Q: What is the target, and where is its site?

A: It is a pyridoxamine 5'-phosphate oxidase N-terminal domain-containing protein from Candidatus Tectomicrobia. The modelled site spans helices and loops near its N-terminus and a neighbouring strand region.

Q: The target's sequence is: MIAAYMIGAYMIGERTSAMASDDEIAAMLQSYRVGHLATADANAAPHLVPICFVYDGHAVYTAIDHKPKRAAGYRMKRIRNMLENPQVTFLIDYYEEDWLQLAYVMIQGRAQILESGPERQRALVLLEDKYPQYRERQLAQDSGLVIKIVPDSIRHWAWTGS

The starting design, a 91-residue minibinder, is: MSDAEARAESARQIEVIEAAIELLEENGLASTQPGLELKDLLPVVQRAAAAAASGSSSPEQNRRRVAANRRVLRRQLRQALRELRRHRRRQ

The predicted pose of the binder on its target:
Amino acid sequence: MIAAYMIGAYMIGERTSAMASDDEIAAMLQSYRVGHLATADANAAPHLVPICFVYDGHAVYTAIDHKPKRAAGYRMKRIRNMLENPQVTFLIDYYEEDWLQLAYVMIQGRAQILESGPERQRALVLLEDKYPQYRERQLAQDSGLVIKIVPDSIRHWAWTGS
Amino acid sequence: MSDAEARAESARQIEVIEAAIELLEENGLASTQPGLELKDLLPVVQRAAAAAASGSSSPEQNRRRVAANRRVLRRQLRQALRELRRHRRRQ
């Protein structure tokens, strides 16, 4: 029961105001497990899906987990959109009913499709390290596509009561 | 917050994360979303504490990191407690 007491005591402490910082952005990108990826075609028709992802301090990576992978991956709407328009938005967010706690991180950037090579392989290993489900599926042995999102901007928004 | 207070807070954050992971493990909840998020946050907090202890980060950087980690940790602790309450109702 010592653990429950320690947790409770830590939760009672002084409230922290929401301030944008590179360190909070990094903590959220490294520990959050669901993001949302927005793409658009040449006519600006939007597409939005949830993704699993990893952030390495420089870029966001997500995998196309399919068999057989490469040809099927290029039929997916998000991949077709990226070929027509590489601009993407990626979002992670936190919701709870105490709205003073609401926050999100938004990355606006450009997508690259990785078909092969050491960067693709490294991204798959990082995804296996973050998601046991990917390790169980042996994602790093998969021949599928990896999407790399290179940030142009990273923004943090939090509810401040304003 | 003084630099000494920020270092103490980092140590407390590590202790609380480890306690929360242990509590979830004891209840078979280690593989839940909050359990895995806490495990991924632990090295972030550990790196911040190590940088502060070695003097490789400024007192201002230490204070910013502590505050950022506190916000993220409290969100994850709330989710962990929700998961535990949900689990207990099923028992």

How are the designs compared?

A: Each adds mutations to the template, the best design so far, and is compared with it. All structures, and all verdicts on whether binding rises, falls or holds, are computed rather than measured.

Q: How would you categorise p.Leu23Ile/p.Ala68Ile: affinity-enhancing, affinity-reducing or affinity-neutral?

A: Affinity-reducing, by prediction, so the start remains the template. The mutations put β-branched side chains into binder helices 1 and 3, and these generally suit a helix less well than leucine or alanine. Neither design can be placed reliably on the target, so contacts cannot explain the result.

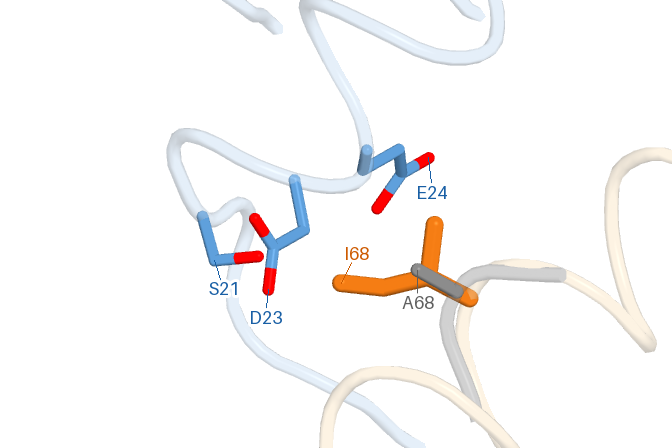
Binder mutation p.Ala68Ile, with the old side chain gray, the new one orange, and target Ser21, Asp23 and Glu24 blue. Each close-up shows one of several predicted models, with close polar atoms joined by dashes; some don't hold up in repeat predictions, and the text doesn't count them.

Q: How does p.Arg12Asn/p.Arg74Trp fare against the template?

A: About equally in the prediction, and it is not kept. Arginines in helices 1 and 3 give way to a small amide and a large aromatic ring, but how the binder docks remains uncertain.

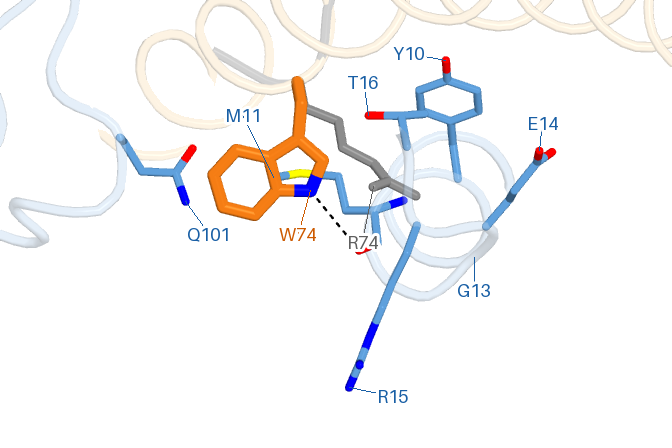
Binder mutation p.Arg74Trp near target Tyr10, Met11, Glu14 and Arg15.

Q: Does p.Ala67Glu/p.Arg78Asn reduce affinity?

A: No, it raises predicted affinity and becomes the template. The binder now takes a credible pose. On helix 3, Asn78 hydrogen-bonds to target Tyr94, while Glu67 only grazes target Thr16. A short amide plausibly suits the tyrosine's hydroxyl, though the mutations arrive together and neither can take sole credit.

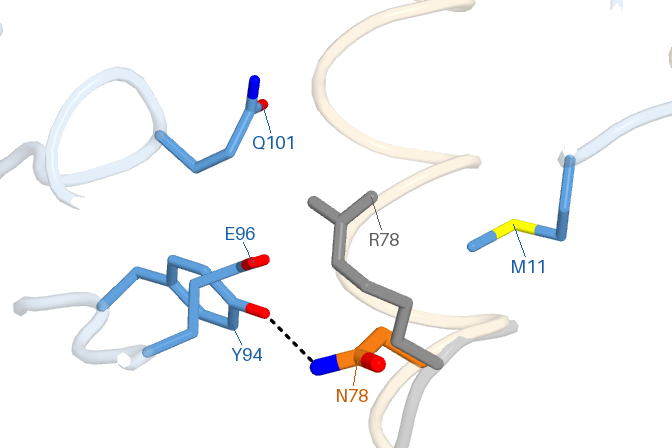
Binder mutation p.Arg78Asn with target Met11, Tyr94, Glu96 and Gln101.

Q: Would p.Glu15Trp hurt how the binder sticks?

A: Yes, it is predicted to hurt badly, so the template stands. Glu15, on helix 1, only brushes target Met6, yet with tryptophan there the pose becomes unreliable. The bulky ring may fit poorly at this edge, but so slight a contact explains little.

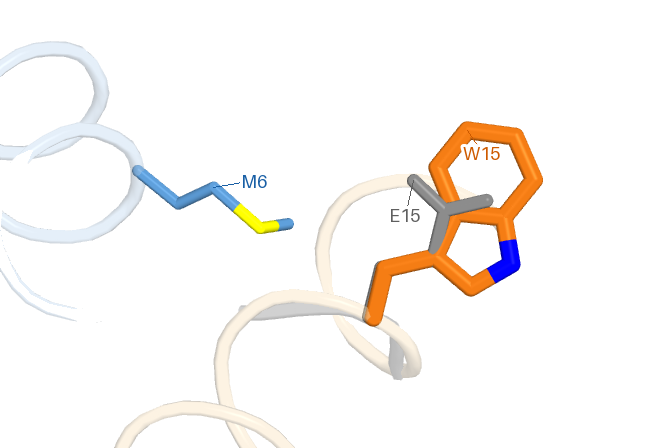
Binder mutation p.Glu15Trp, overlaid on the template's pose beside target Met6.

Q: Is the p.Gln33Leu version a better binder than the template?

A: Yes, it is predicted to be better, and it is carried forward. Gln33, on helix 2, skims target Arg33 and Val34, whereas leucine rests against that arginine, probably suiting the hydrocarbon part of its side chain. Binder Glu37 also gains a hydrogen bond to the backbone of target Arg33, while binder Gln76 loses its bond to target Ser31.

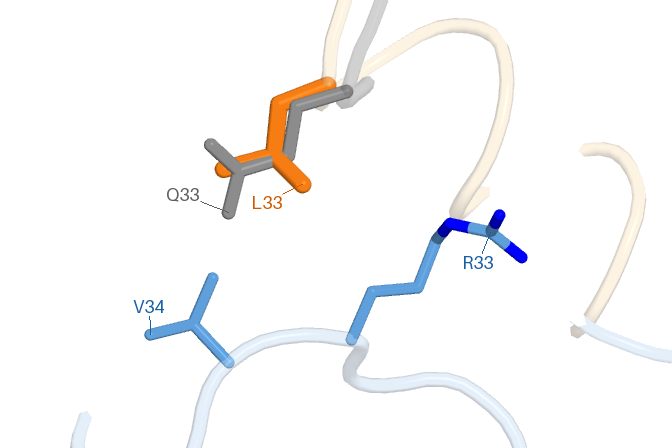
Binder mutation p.Gln33Leu beside target Arg33 and Val34.

Q: Which category fits p.Lys39Arg: enhancing, reducing or neutral?

A: Strongly affinity-reducing, as modelled, so Lys39 stays. This helix 2 lysine makes no lasting contact with the target, and arginine keeps its charge, yet the design no longer docks convincingly. The contacts do not explain why.

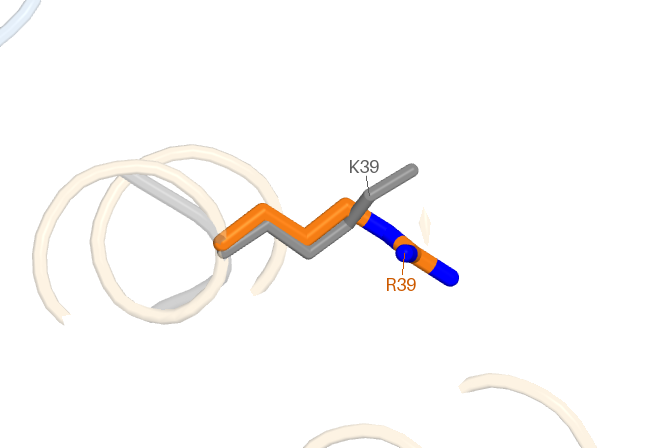
Binder mutation p.Lys39Arg, overlaid on the template's pose, with no target residue close enough to draw.

Q: How does p.Leu41Phe compare with the template?

A: It is predicted to fare far worse and is dropped. Leu41, on helix 2, sits against target Ser31, and with phenylalanine no dependable pose emerges. Packing against so small a residue may leave little room for a rigid aromatic ring.

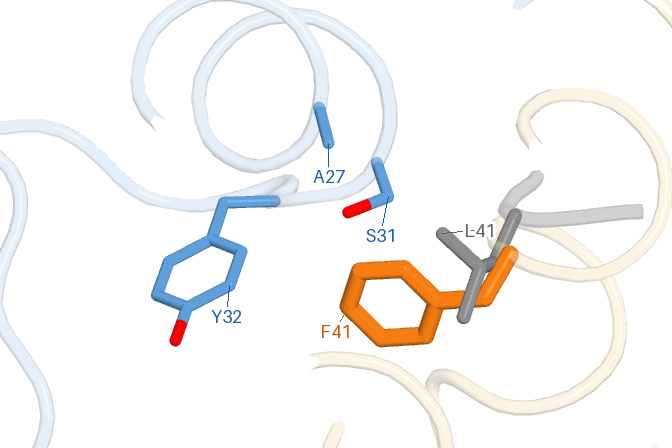
Binder mutation p.Leu41Phe, overlaid on the template's pose near target Ala27, Ser31 and Tyr32.

Q: Does p.Asp40Asn/p.Pro59Glu lower affinity?

A: No, computed affinity stays about level, and the template is unchanged. Asp40, on helix 2, lies against target Ser31 and Arg33 and forms a salt bridge with the latter. Asparagine gives up the arginine but stays against the serine and hydrogen-bonds to its backbone, perhaps an even trade. Position 59, on helix 3, has no stable target contact in either form.

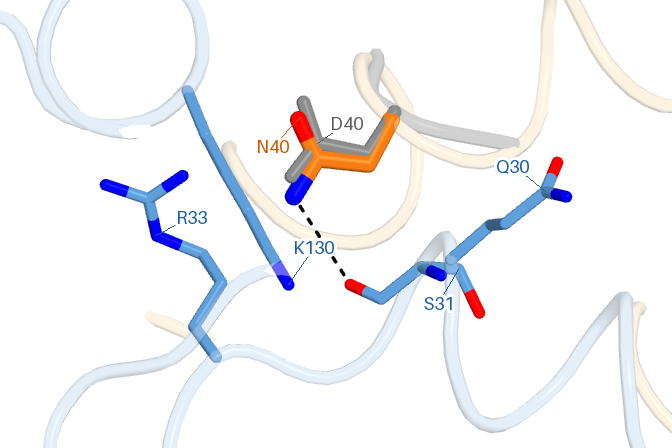
Binder mutation p.Asp40Asn with target Gln30, Ser31, Arg33 and Lys130.

Q: Would p.Leu41Gln weaken the binder's hold?

A: Yes, a large loss is expected, so Leu41 stays. Its packing against target Ser31 gives way to an uncertain pose. Glutamine is similar in size but polar, while phenylalanine is hydrophobic but larger, which suggests that both leucine's shape and its nonpolar character matter.

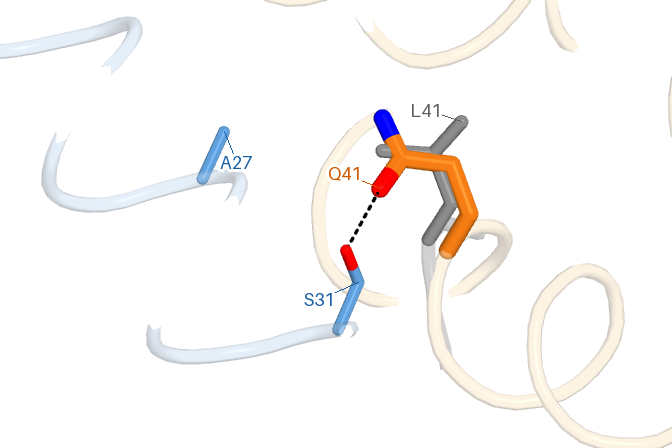
Binder mutation p.Leu41Gln near target Ala27 and Ser31.

Q: Is p.Ala68Ser an improvement on the template?

A: No, it is modelled as a much poorer binder and is set aside. Ala68, on helix 3, nestles against target Asp23 and Glu24, and the serine design has no clear placement. A hydroxyl may be costly to bury there, and serine also favors helices less than alanine does.

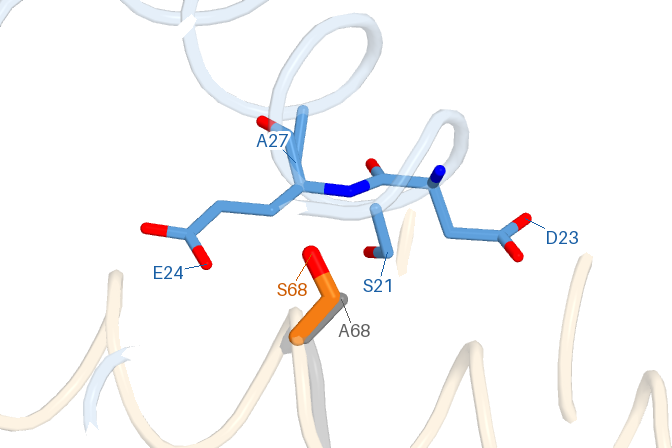
Binder mutation p.Ala68Ser, overlaid on the template's pose near target Asp23, Glu24 and Ala27.

Q: How would you classify p.Asp40Asn/p.Asn69Leu?

A: Strongly affinity-enhancing in the prediction, making it the new template. Asn40 again exchanges the salt bridge with target Arg33 for a hydrogen bond to the backbone of target Ser31. Position 69, on helix 3, only grazes target Ala27 before and after. Elsewhere, binder Glu9 now packs against target Tyr10, and binder Val72 against target Glu24.

Since p.Asp40Asn makes little difference alongside p.Pro59Glu, Leu69 or the pairing may be what matters, although neither mutation appears alone. Leucine favors helices more than asparagine does and might steady the bundle.

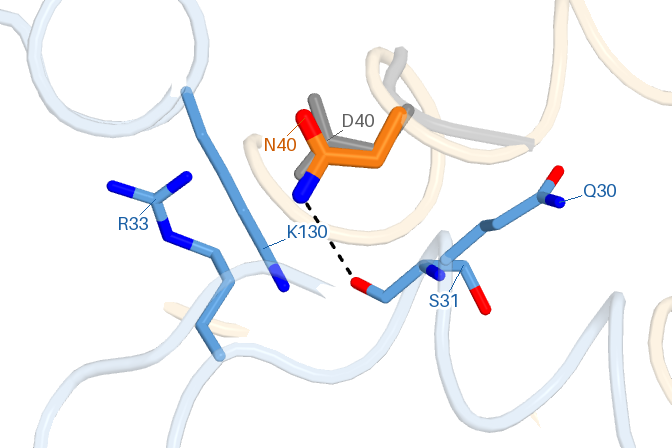
Binder mutation p.Asp40Asn beside target Gln30, Ser31, Arg33 and Lys130.

Q: How does p.Ala68Ile fare by itself on this template?

A: Far worse, by prediction, so Ala68 remains. Alanine fits against target Asp23 and Glu24, whereas isoleucine leaves the docking in doubt. With both polar and hydrophobic replacements disfavored, the position seems to need alanine's small size, its helix preference, or both.

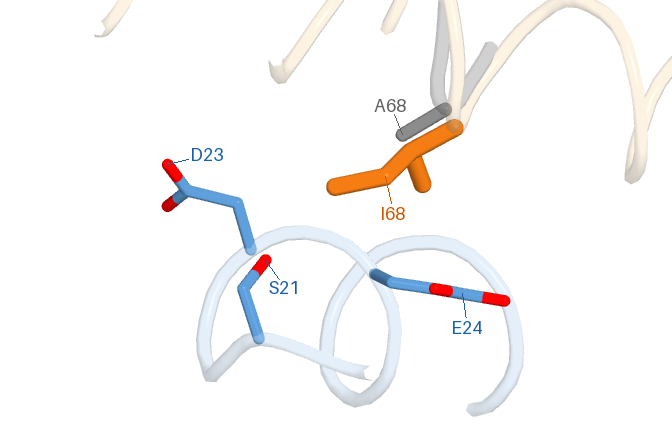
Binder mutation p.Ala68Ile beside target Ser21, Asp23 and Glu24.

Q: Does p.Glu15Val/p.Glu37Thr reduce affinity?

A: Yes, predicted affinity falls sharply, and neither mutation is kept. Val15 makes fuller contact with target Met6 than glutamate does. On helix 2, however, Glu37 lies along target Tyr32 and Arg33 and hydrogen-bonds to the arginine's backbone, while the shorter threonine meets target Ser31 instead. Binder Gln76 gains a hydrogen bond to target Tyr32, and binder Arg12 loses its packing against target Tyr10. Losing Glu37's reach is a plausible cause, but tryptophan at 15 is also disfavored, so either mutation could contribute.

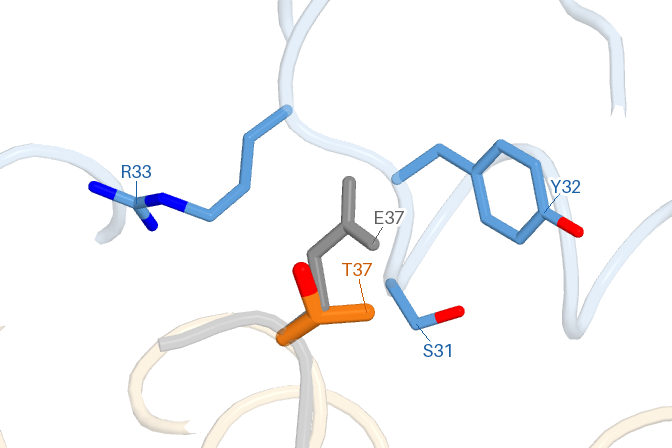
Binder mutation p.Glu37Thr with target Ser31, Tyr32 and Arg33.

Q: Would p.Arg12Val/p.Arg74Gln hurt binding?

A: No, little effect is predicted, and the template stays. Valine at binder position 12 leans on target Tyr10 as arginine does, so that contact seems not to need a charge. Gln74 keeps Arg74's contact with target Met11, adds packing against target Tyr10 and Arg15, and hydrogen-bonds to the backbone of target Tyr10 and Glu14. Extra contacts need not bring a net gain.

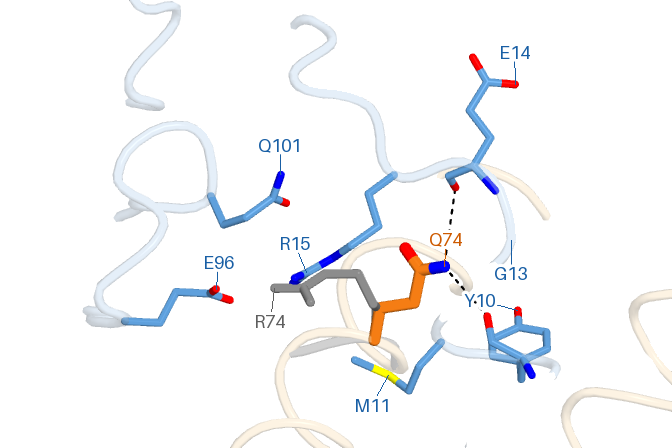
Binder mutation p.Arg74Gln near target Tyr10, Met11, Glu14 and Arg15.

Q: Is the p.Arg64Asn version a better binder?

A: No, they are on par in the model, and it is not adopted. Neither side chain at this helix 3 position engages the target consistently, which fits the lack of change.

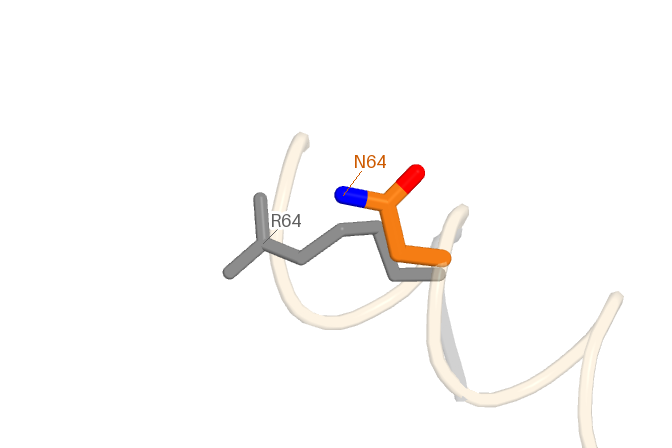
Binder mutation p.Arg64Asn, with no target residue near enough to show.

Q: Is p.Leu33Tyr enhancing, reducing or neutral?

A: Strongly affinity-reducing, as computed, so Leu33 stays. Tyrosine keeps the contact with target Arg33, reaches target Val34 and hydrogen-bonds to the arginine's backbone. Meanwhile binder Glu37 loses its own bond to that backbone, and binder Gln76 regains its bond to target Ser31. That resembles the arrangement with Gln33, suggesting that leucine helps partly by letting Glu37 reach the backbone.

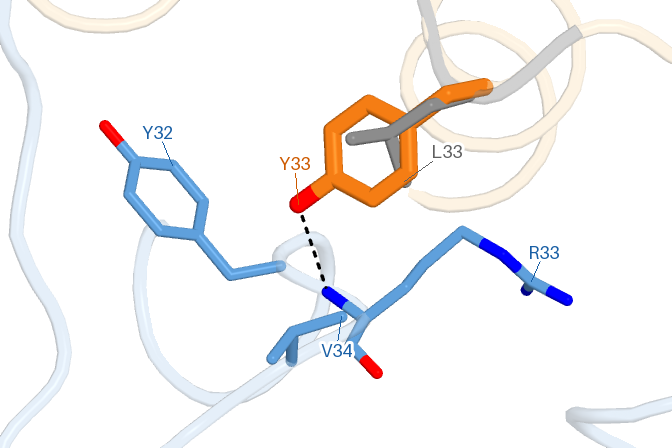
Binder mutation p.Leu33Tyr beside target Tyr32, Arg33 and Val34.

Q: How does p.Glu9Val/p.Arg64Lys fare against the template?

A: Worse in the prediction, and it is left behind. Glu9, on helix 1, packs against target Tyr10 and hydrogen-bonds to it, while valine makes no persistent contact. Binder Arg70 also shifts from target Tyr10 to Glu14. Position 64 stays disengaged and tolerates asparagine, so the lost tyrosine contacts are the likelier cause, though that is an inference.

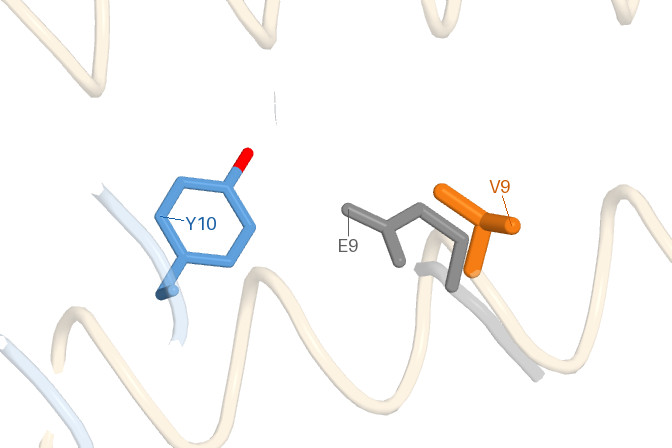
Binder mutation p.Glu9Val near target Tyr10.

Q: Does p.Arg65Tyr reduce affinity?

A: Yes, it lowers predicted affinity, and Arg65 is retained. This helix 3 arginine rests against target Asp23 and forms a salt bridge with it. Tyrosine preserves the packing but not the charge pairing, and binder Glu9 also stops packing against target Tyr10. The positive charge probably matters here.

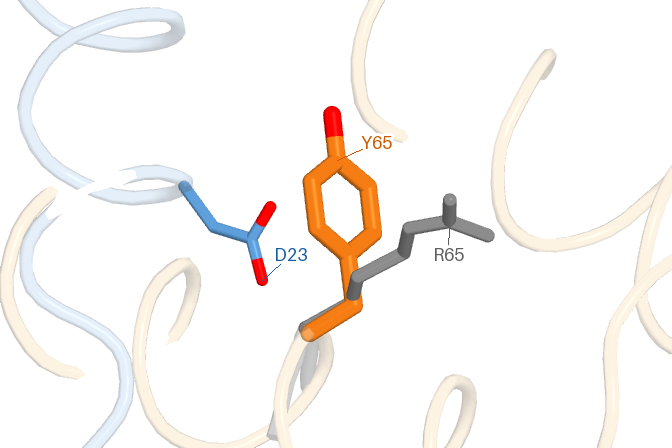
Binder mutation p.Arg65Tyr beside target Asp23.

Q: Which design is best overall?

A: The one carrying p.Gln33Leu/p.Asp40Asn/p.Ala67Glu/p.Asn69Leu/p.Arg78Asn. It is predicted to bind far better than the start, and its interface is modelled with confidence.

Its sequence is: MSDAEARAESARQIEVIEAAIELLEENGLASTLPGLELKNLLPVVQRAAAAAASGSSSPEQNRRRVEALRRVLRRQLNQALRELRRHRRRQ

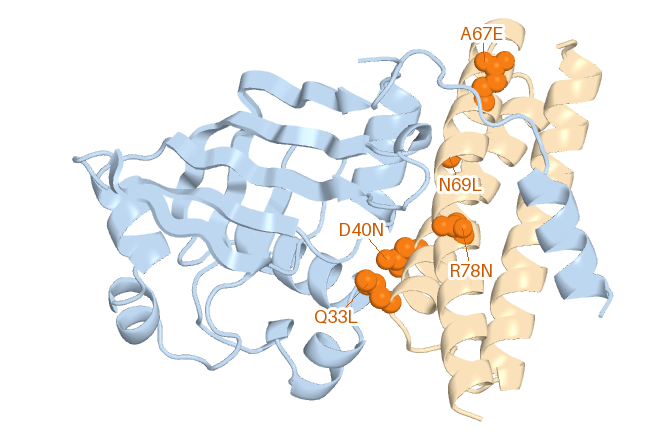
The whole final complex, with the target pale blue, the binder pale orange, and side chains that differ from the start as orange spheres.

Q: What does this target want from a binder?

A: The predictions favor three helices sharing the interface. At the target's N-terminal helix, they place nonpolar binder residues such as Val16, Ala20, Leu73, Leu77 and Leu81 over the patch formed by target Ile7, Tyr10 and Met11, although no mutation probes those positions. A hydrogen-bonding side chain at binder position 9 appears to help hold that tyrosine.

On helix 2, they favor leucines at 33 and 41, with Glu37 reaching the backbone of target Arg33. Asn40 bonds to the backbone of target Ser31, though its advantage over aspartate is unproven. On helix 3, they favor a positive charge at 65 facing target Asp23 and a small alanine at 68. Binder Arg71 and Arg75 pair with target Glu24, and Asn78 bonds to target Tyr94. Asn78 and Leu69 are each supported only as part of a pair of mutations.

The predictions argue against aromatic residues at binder positions 15, 33, 41 and 65, glutamine at 41, and enlarging Ala68. Shortening Glu9 or Glu37 looks risky too. Even a conservative change away from the contacts, such as p.Lys39Arg, can carry a large predicted cost.